# Side-chain edits in a minibinder against a Ruthenibacterium DUF3783 protein

The starting design is an 87-residue minibinder modelled against a DUF3783 domain-containing protein from Ruthenibacterium. It pairs its strands with those of the target and rests side chains on the neighbouring helices. All structures and binding outcomes described here are predicted by computation, and none is measured experimentally.

Target sequence, possibly one domain of the protein: MKAHITSTPPTALCYGVSDDVKAVLREQEIVMKEIRPDELGCEVGSFLGRGRTRTGAPAVPPTESLLLMADFSRAQMNRLLDALRAAQAAVDFKAVLTPTNRDWTVADLMKELARERAAMQGRVEA

Starting design: QIDLRPYLGIYQFGPDPDEETIRRYKPAALERLRARGVEIDASRPPYLSIEDPSVLIFPAFRDGEFPLVLVDISRPPEEIEIAIARR

The predicted pose of the binder on its target:
């Protein structure tokens, strides 16, 4: 029996990613949408037709890259992550679209990712 | 044993854990946190590590900082270990 496919196709929302990352997405036939610096004030969901209005973009756009995975299955996500690793295609922030973060602006999401990365790169207490 | 790949900086905003996973592991994590001054931040939902879905991450507060509580969910809740990653 074939798997029942009723879910939305996977989409990669990308900000500031390298050509190597784009090539991997192309090889995996993943729909890619680029987020421009002047779009960082848009709600994440708006790139999928689910958000509302744009808000102001930051005056100084982040230099970090973002790969945001929307509507991926676990298998699709693992294949992409494995392919990125095999191609040595680095991305600063990887995230999954969730009910919580889809209403955030891209700029706010990236602020939270930077805060979380700072914790992860610091000390670890048992 | 828990794999705390914090030096890679890639454990942010993975997929949402299912409700049963949160129900099983959150109380166990809170018990281990009780005397450490760390409070789980209810305004930031937990998430699984993108790279290792056996790692459940709870954003937290301590003394004006925003640590992460990492929980190895490959073990049952009564056997978990936690780690606290902080700036």
């Amino acid at each position: 029996m074939k798997a029942h496919i009723t879910s939305t196709p996977p989409t990669a929302l990308c900000y500031g990613v390298s050509d190597d990352v784009k090539a991997v997405l192309r090889e995996q036939e993943i729909v890619m949408k680029e987020i421009r610096p002047d779009e960082l004030g848009c709600e994440v969901g708006s790139f999928l037709g689910r958000g509302r209005t744009r808000t102001g973009a930051p005056a100084v756009p982040p230099t970090e890259s973002l790969l945001l995975m929307a509507d991926f299955s676990r298998a699709q996500m693992n294949r992409l992550l494995d392919a990125l690793r095999a191609a040595q295609a680095a991305v600063d922030f990887k995230a999954v679209l969730t009910p919580t973060n889809r209403d955030w602006t891209v700029a706010d999401l990236m602020k939270e990712l930077a805060r979380e990365r700072a914790a992860m790169q610091g000390r670890v207490e048992a | 044993q828990i794999d705390l790949r914090p030096y890679l900086g890639i454990y942010q905003f993975g997929p949402d854990p299912d409700e049963e996973t949160i129900r099983r592991y959150k109380p166990a994590a809170l018990e281990r946190l009780r005397a450490r001054g760390v409070e789980i931040d209810a305004s930031r939902p937990p998430y699984l590590s993108i790279e290792d879905p056996s790692v459940l991450i709870f954003p937290a507060f301590r003394d004006g900082e925003f640590p992460l509580v990492l929980v190895d969910i490959s073990r049952p809740p009564e056997e978990i270990e936690i780690a606290i990653a902080r700036r």

In the binder's first strand, Phe13 pairs its backbone with target Val96 and lays its ring against Ala95, Trp104, Leu109, Glu112 and Leu113. Leu68 and Leu70, in the third strand, cover the target helix around Met120. The fourth strand runs along the target's C-terminal segment, where Glu125 forms salt bridges with binder Arg36, Arg62 and Arg86.

Each mutant is made from, and compared with, the best design so far, called the working design.

## 1. R62H, R86L and R87H

The mutant carrying R62H, R86L and R87H underperforms the starting design in silico. Binder Arg62 and Arg86 originally pair with target Glu125, while Arg87 rests on Ala118. Leucine and mostly neutral histidine would weaken the attraction to Glu125, although the mutant has no reliable modelled placement to confirm this.

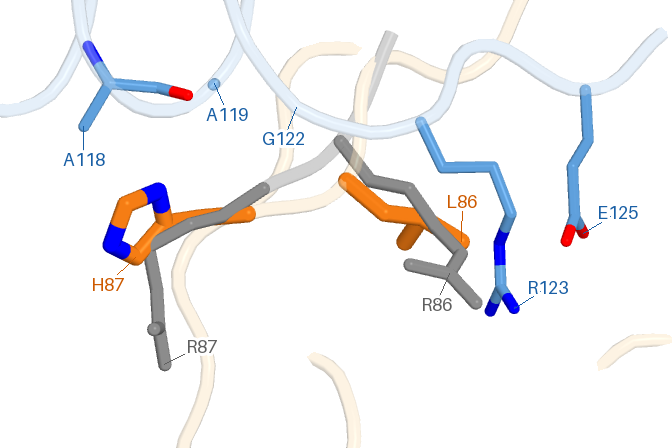
R86L and R87H near target Ala118, Arg123 and Glu125, with old side chains in gray, new ones in orange and target residues in blue. Each close-up shows one of several predicted models, with close polar atoms joined by dashes; the text counts only contacts that most of the models share.

## 2. Y11K and I84M

Together, Y11K and I84M underperform by a wide margin in silico. Binder Tyr11, in the first strand, only grazes target Met120, and Ile84 binds Glu125 through its backbone, as methionine also could. These contacts do not explain the loss, and the new complex is too uncertain to interpret.

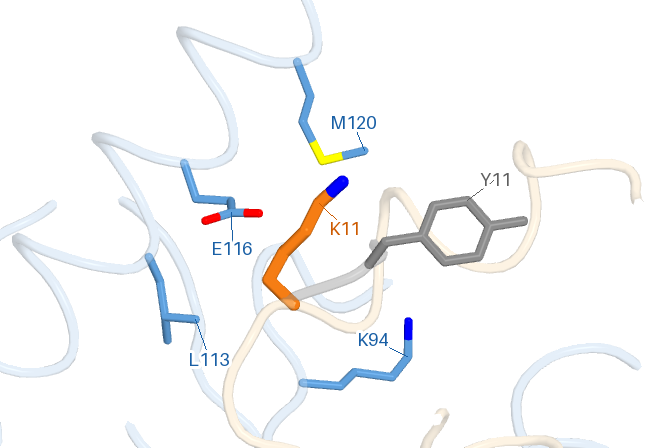
Y11K with target Lys94, Leu113, Glu116 and Met120.

## 3. R44E, L70K and R86M

Combining R44E, L70K and R86M gives a mutant that underperforms severely in silico. Its position on the target is unresolved. The edits reverse a binder loop charge near target Arg115, put a charge where Leu70 lies against target Met120, and remove a salt bridge to Glu125. Lysine seems ill suited to the nonpolar site, but its effect is not isolated.

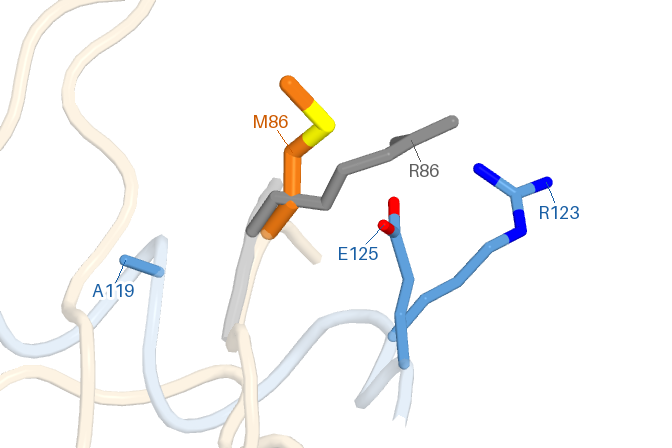
R86M, laid onto the earlier design's pose, beside target Ala119, Arg123 and Glu125.

## 4. F13A and R44F

With F13A and R44F, the design greatly underperforms in silico, and no dependable complex emerges. Alanine probably leaves a gap where binder Phe13 meets target Trp104, Leu109 and Leu113. The new phenylalanine, at a loop position near target Arg115, may also contribute.

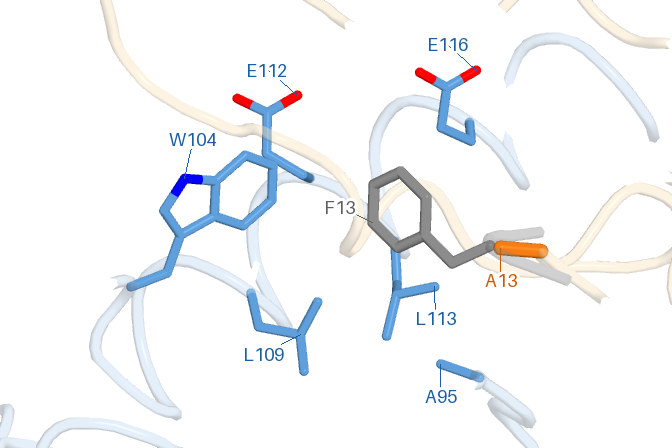
F13A, superimposed on the earlier pose, among target Ala95, Trp104, Leu109 and Leu113.

## 5. R36L and R87M

The R36L and R87M mutant underperforms heavily in silico. Binder Arg36 reaches from a loop to the charge of target Glu125 and the backbone of Ala126, and a leucine side chain can bond to neither. Arg87, against target Ala118, changes too, and without a trustworthy structure the cause remains open.

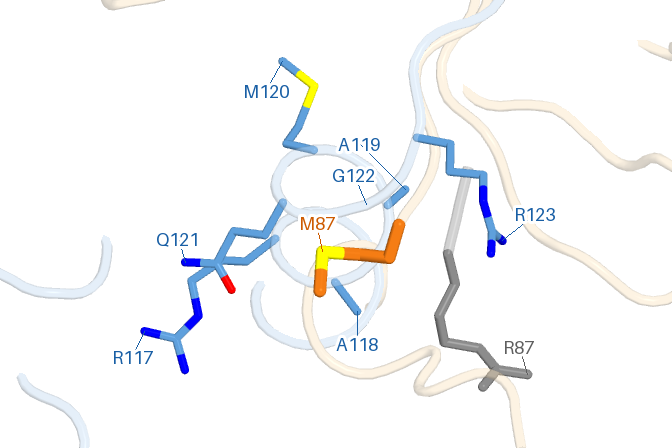
R87M, laid onto the earlier pose, alongside target Arg117 through Arg123.

## 6. D16H, R44Y and I84Y

In silico, the combination of D16H, R44Y and I84Y strongly underperforms, so the starting design remains the working design. Rings replace binder Asp16 beside target Thr98, Arg44 near Arg115, and Ile84 along Glu125. They may fit these sites poorly, but the mutant cannot be placed well enough to tell.

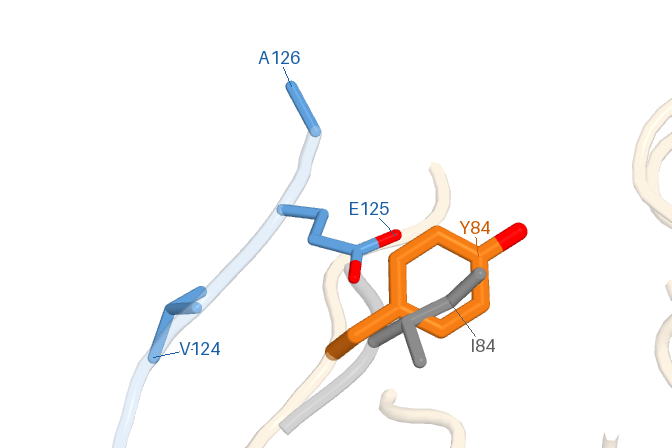
I84Y, overlaid on the earlier pose, with target Val124, Glu125 and Ala126.

## 7. F13K

The single edit F13K outperforms the starting design by a wide margin in silico, and this mutant becomes the working design. Binder Lys13 gives up the ring's contacts with target Trp104, Leu109 and Glu112 but retains Ala95 and Leu113. It adds a salt bridge to Glu116, and its backbone now pairs with Lys94 as well as Val96. Nearby, binder Asp16 gains hydrogen bonds to target Thr98 and Thr100, while binder Pro15 leaves target Met77.

A slimmer side chain plausibly lets the strands close together, with lysine's methylene groups preserving some packing and its amine finding an acidic partner.

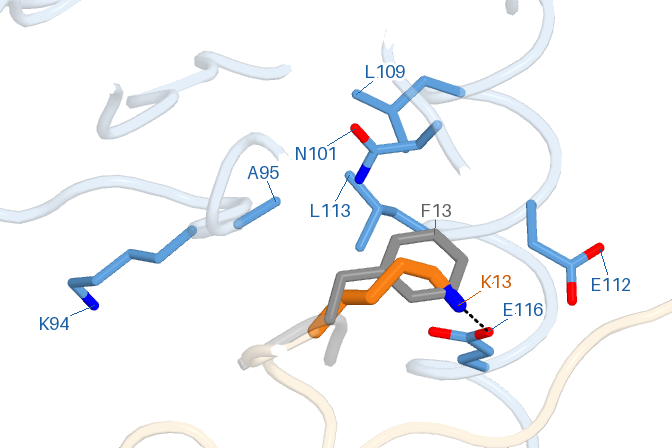
F13K among target Lys94, Ala95, Leu113 and Glu116.

## 8. D16A and A85Y

Adding D16A and A85Y makes the design underperform sharply in silico, with no credible binding arrangement. Alanine lacks the carboxylate that suits binder Asp16 to target Thr98 and Thr100. Tyrosine may meanwhile crowd the spot where binder Ala85 meets target Met120. Either edit could be responsible.

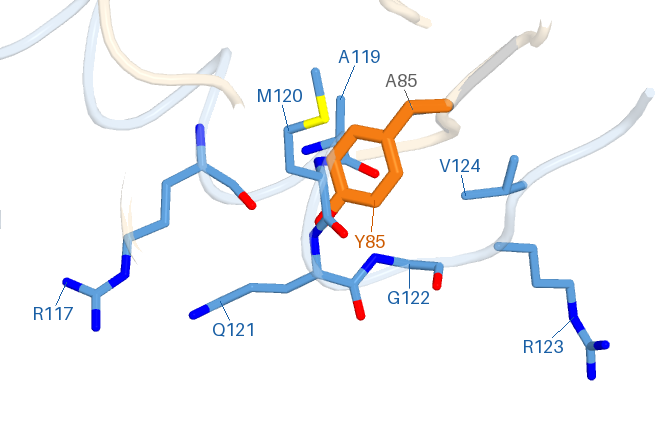
A85Y, laid onto the earlier pose, near target Ala119, Met120 and Val124.

## 9. Y11L, E51D and P59Y

The mutant with Y11L, E51D and P59Y greatly underperforms in silico. Binder Leu11 keeps tyrosine's contact with target Met120 but loses Arg117. The shorter acid at binder position 51 switches its salt bridge from target Arg85 to Lys94, and Tyr59 hydrogen-bonds to target Glu116, whereas proline only skimmed Glu112.

Elsewhere, binder Asp16 loses its hydrogen bond to target Thr98, and binder Phe66 leaves Arg115. The new contacts apparently fail to repay these losses.

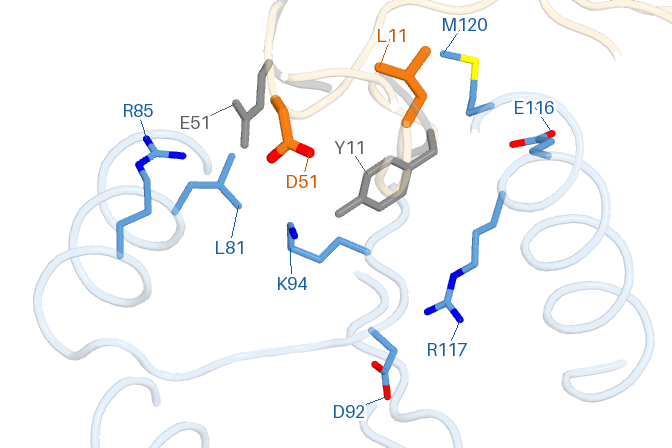
Y11L and E51D with target Arg85, Lys94, Arg117 and Met120.

## 10. R86A

R86A roughly matches the working design in silico and is not carried forward. Binder Ala86 keeps the backbone pairing with target Arg123 but loses that with Ala119, along with the salt bridge to Glu125. Relief of the repulsion from Arg123, and new packing of binder Ile84 against Glu125, may compensate. This suggests that losing Arg86 does not by itself explain mutants 1 and 3.

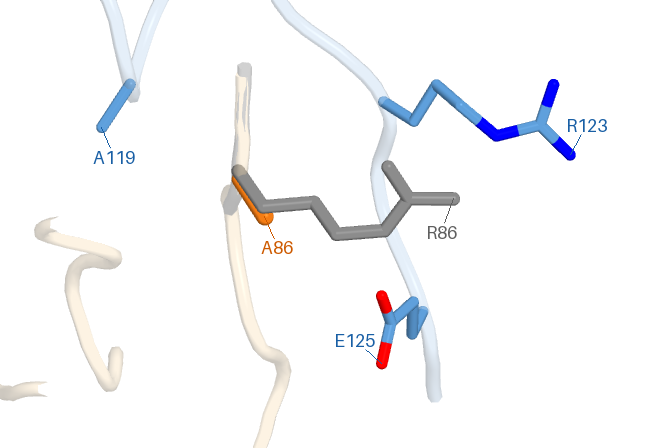
R86A beside target Ala119, Arg123 and Glu125.

## 11. K13I

The K13I mutant underperforms in silico. Binder Ile13 preserves the backbone pairing with target Lys94 and Val96 and lies against Glu112 and Leu113. Branched isoleucine suits a strand, but it cannot form lysine's salt bridge to Glu116, which is the likely cost.

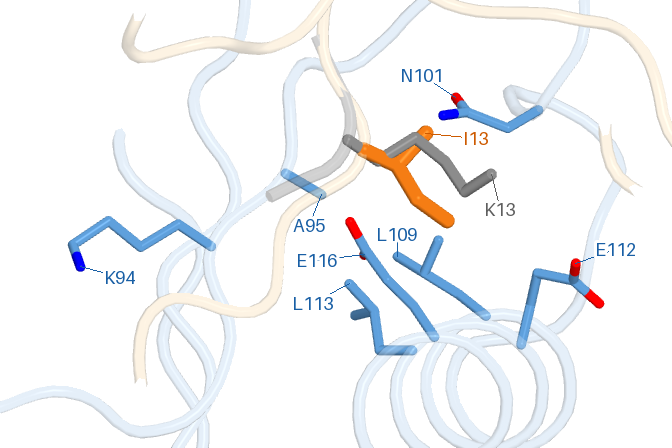
K13I among target Lys94, Glu112, Leu113 and Glu116.

## 12. R44E

On its own, R44E underperforms severely in silico. In the working design, binder Arg44 forms a salt bridge with target Glu112 despite the nearby positive Arg115. Glutamate could in principle pair with Arg115, yet no reliable complex results. Turning attraction to Glu112 into repulsion probably matters more.

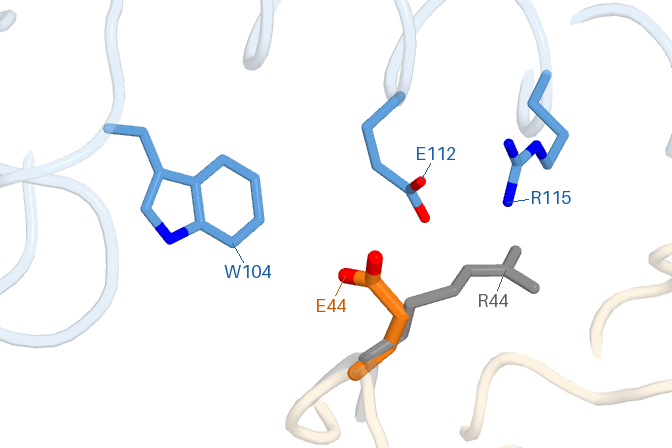
R44E, superimposed on the earlier pose, near target Trp104, Glu112 and Arg115.

## 13. L68F

With L68F, the design underperforms in silico. Binder Phe68 retains leucine's contacts with target Glu116, Ala119 and Met120 and also reaches Arg115, but the salt bridge from binder Lys13 to Glu116 disappears. As in mutant 11, losing that pair accompanies a poorer prediction, here perhaps because the ring crowds the glutamate.

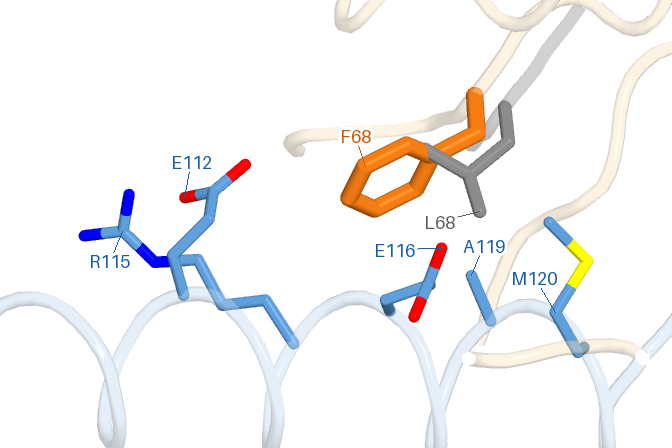
L68F against target Arg115, Glu116, Ala119 and Met120.

## 14. Y11G and K13I

Y11G with K13I outperforms the working design in silico, and both edits are carried forward. Binder position 11 surrenders its packing against target Arg117 and Met120, and the backbone of Gly11 instead hydrogen-bonds to Asp92 and Lys94. Ile13 sits as in mutant 11. Binder Gln12 gains a backbone hydrogen bond to target Glu116 and leaves Lys94, while binder Ile50 leaves target Met77.

Because K13I alone underperforms, the gain can be assigned to Y11G in this background. Removing the side chain probably gives the strand the room or flexibility to extend its pairing.

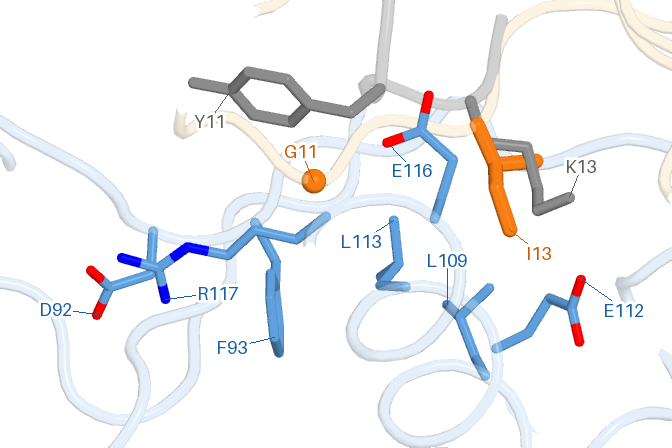
Y11G and K13I with target Asp92, Phe93, Leu113 and Arg117.

## 15. L4M, R62E and I82K

The L4M, R62E and I82K mutant underperforms heavily in silico. Beforehand, binder Leu4 touches target Met120 and Val124, Arg62 pairs with Glu125, and Ile82 brushes the target's C terminus. None of the replacements holds a lasting contact, and binder Gly11 and Ile13 lose their backbone bonds in the region of target Asp92 and Lys94. Repulsion between Glu62 and target Glu125 is a plausible, unisolated cause.

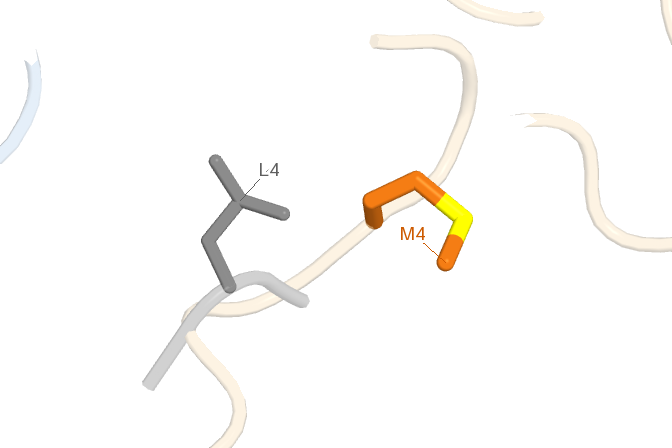
L4M, with the old binder laid onto the new pose and no target residue close enough to draw.

## 16. S49Y and L68N

Paired, S49Y and L68N strongly underperform in silico. Binder Asn68 only grazes target Glu116, Ala119 and Met120, which leucine covers. Tyr49, in a loop, loses serine's faint contact with target Arg74. Weaker helix packing by polar asparagine seems the likelier explanation, although the edits are not separated.

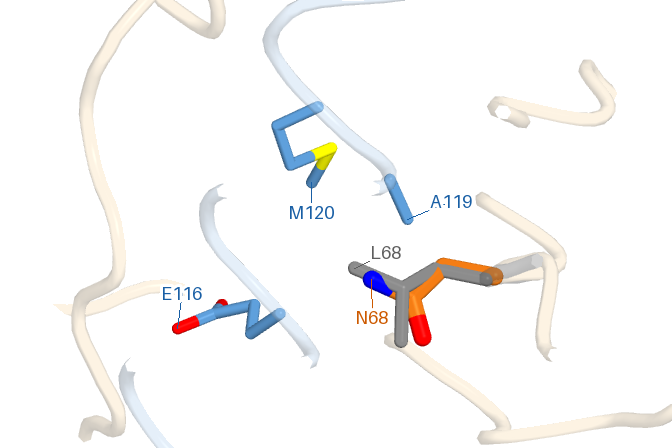
L68N facing target Glu116, Ala119 and Met120.

## 17. G11Y and I82R

Introducing G11Y and I82R causes the design to underperform by a large margin in silico, leaving its placement uncertain. Restored tyrosine may undo the pairing of binder Gly11 with target Asp92 and Lys94, consistent with mutant 14. Arginine, replacing an isoleucine at the fringe of target Glu125 and Ala126, could add its own penalty.

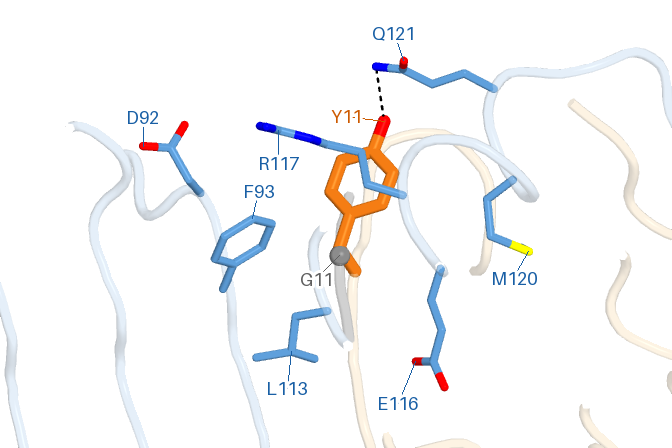
G11Y among target Asp92, Phe93, Arg117 and Met120.

## 18. L4M, I50L and A83Q

The mutant bearing L4M, I50L and A83Q outperforms the working design in silico and replaces it. Binder Met4 touches target Met120 and Val124, as leucine does. Binder Leu50 trades target Ala95 and Val96 for Met69 and Met77, retaining Leu81, Lys94 and a backbone hydrogen bond to Arg74. Binder Gln83 rests against target Val124, which alanine scarcely reaches. Better packing may explain the gain, but no single edit can be credited.

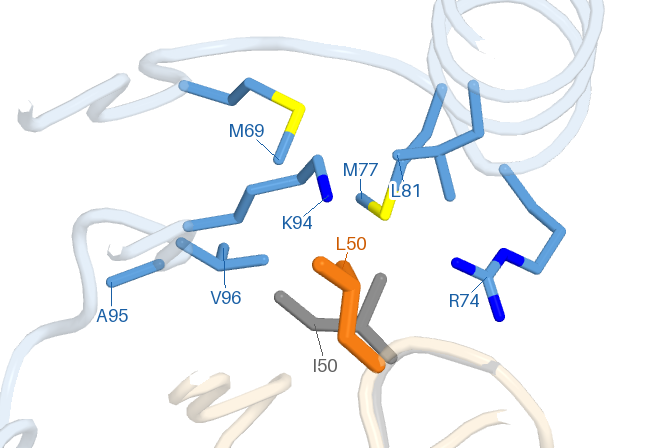
I50L among target Met69, Arg74, Met77, Leu81 and Lys94.

## The final design and what the target favors

Mutant 18 is the best overall and far outperforms the starting design in silico. It differs from the start by L4M, Y11G, F13I, I50L and A83Q.

Final design: QIDMRPYLGIGQIGPDPDEETIRRYKPAALERLRARGVEIDASRPPYLSLEDPSVLIFPAFRDGEFPLVLVDISRPPEEIEIQIARR

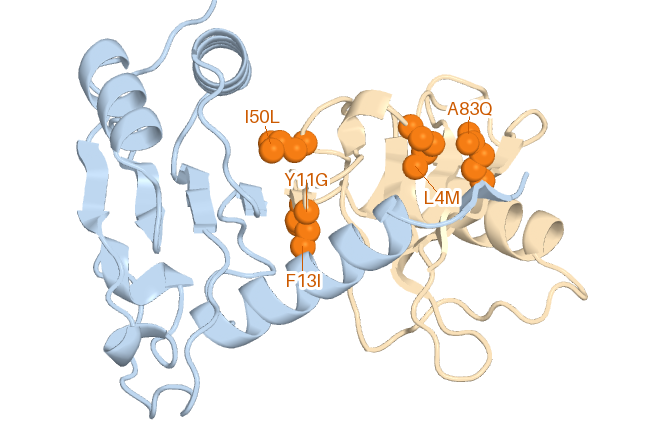
The whole final complex, with the target in pale blue, the binder in pale orange and side chains that differ from the start as orange spheres.

The predictions favor a first strand that pairs closely with target Asp92, Lys94 and Val96. Glycine serves best at binder position 11. At position 13, lysine and isoleucine both permit pairing while covering target Leu113. Lysine, which also reaches Glu116, does better alongside Tyr11 and is untested with Gly11.

Around this strand, the favored designs have medium-sized nonpolar side chains: leucine at binder position 50 against target Met69, Met77 and Leu81, and Met4, Leu68 and Leu70 around target Met120. They also keep binder Asp16 beside target Thr98 and Thr100, binder Glu51 opposite target Arg85, binder Arg44 opposite Glu112, and binder Arg36 and Arg62 near Glu125. Of these polar residues, only Arg44 is tested alone. The side chain of binder Arg86 appears dispensable.

The predictions most directly disfavor glutamate at binder position 44 and phenylalanine at 68. Combined edits also caution against alanine at 13 or 16, polar residues at 68 or 70, a bulky ring at 85, and negative charge facing target Glu125.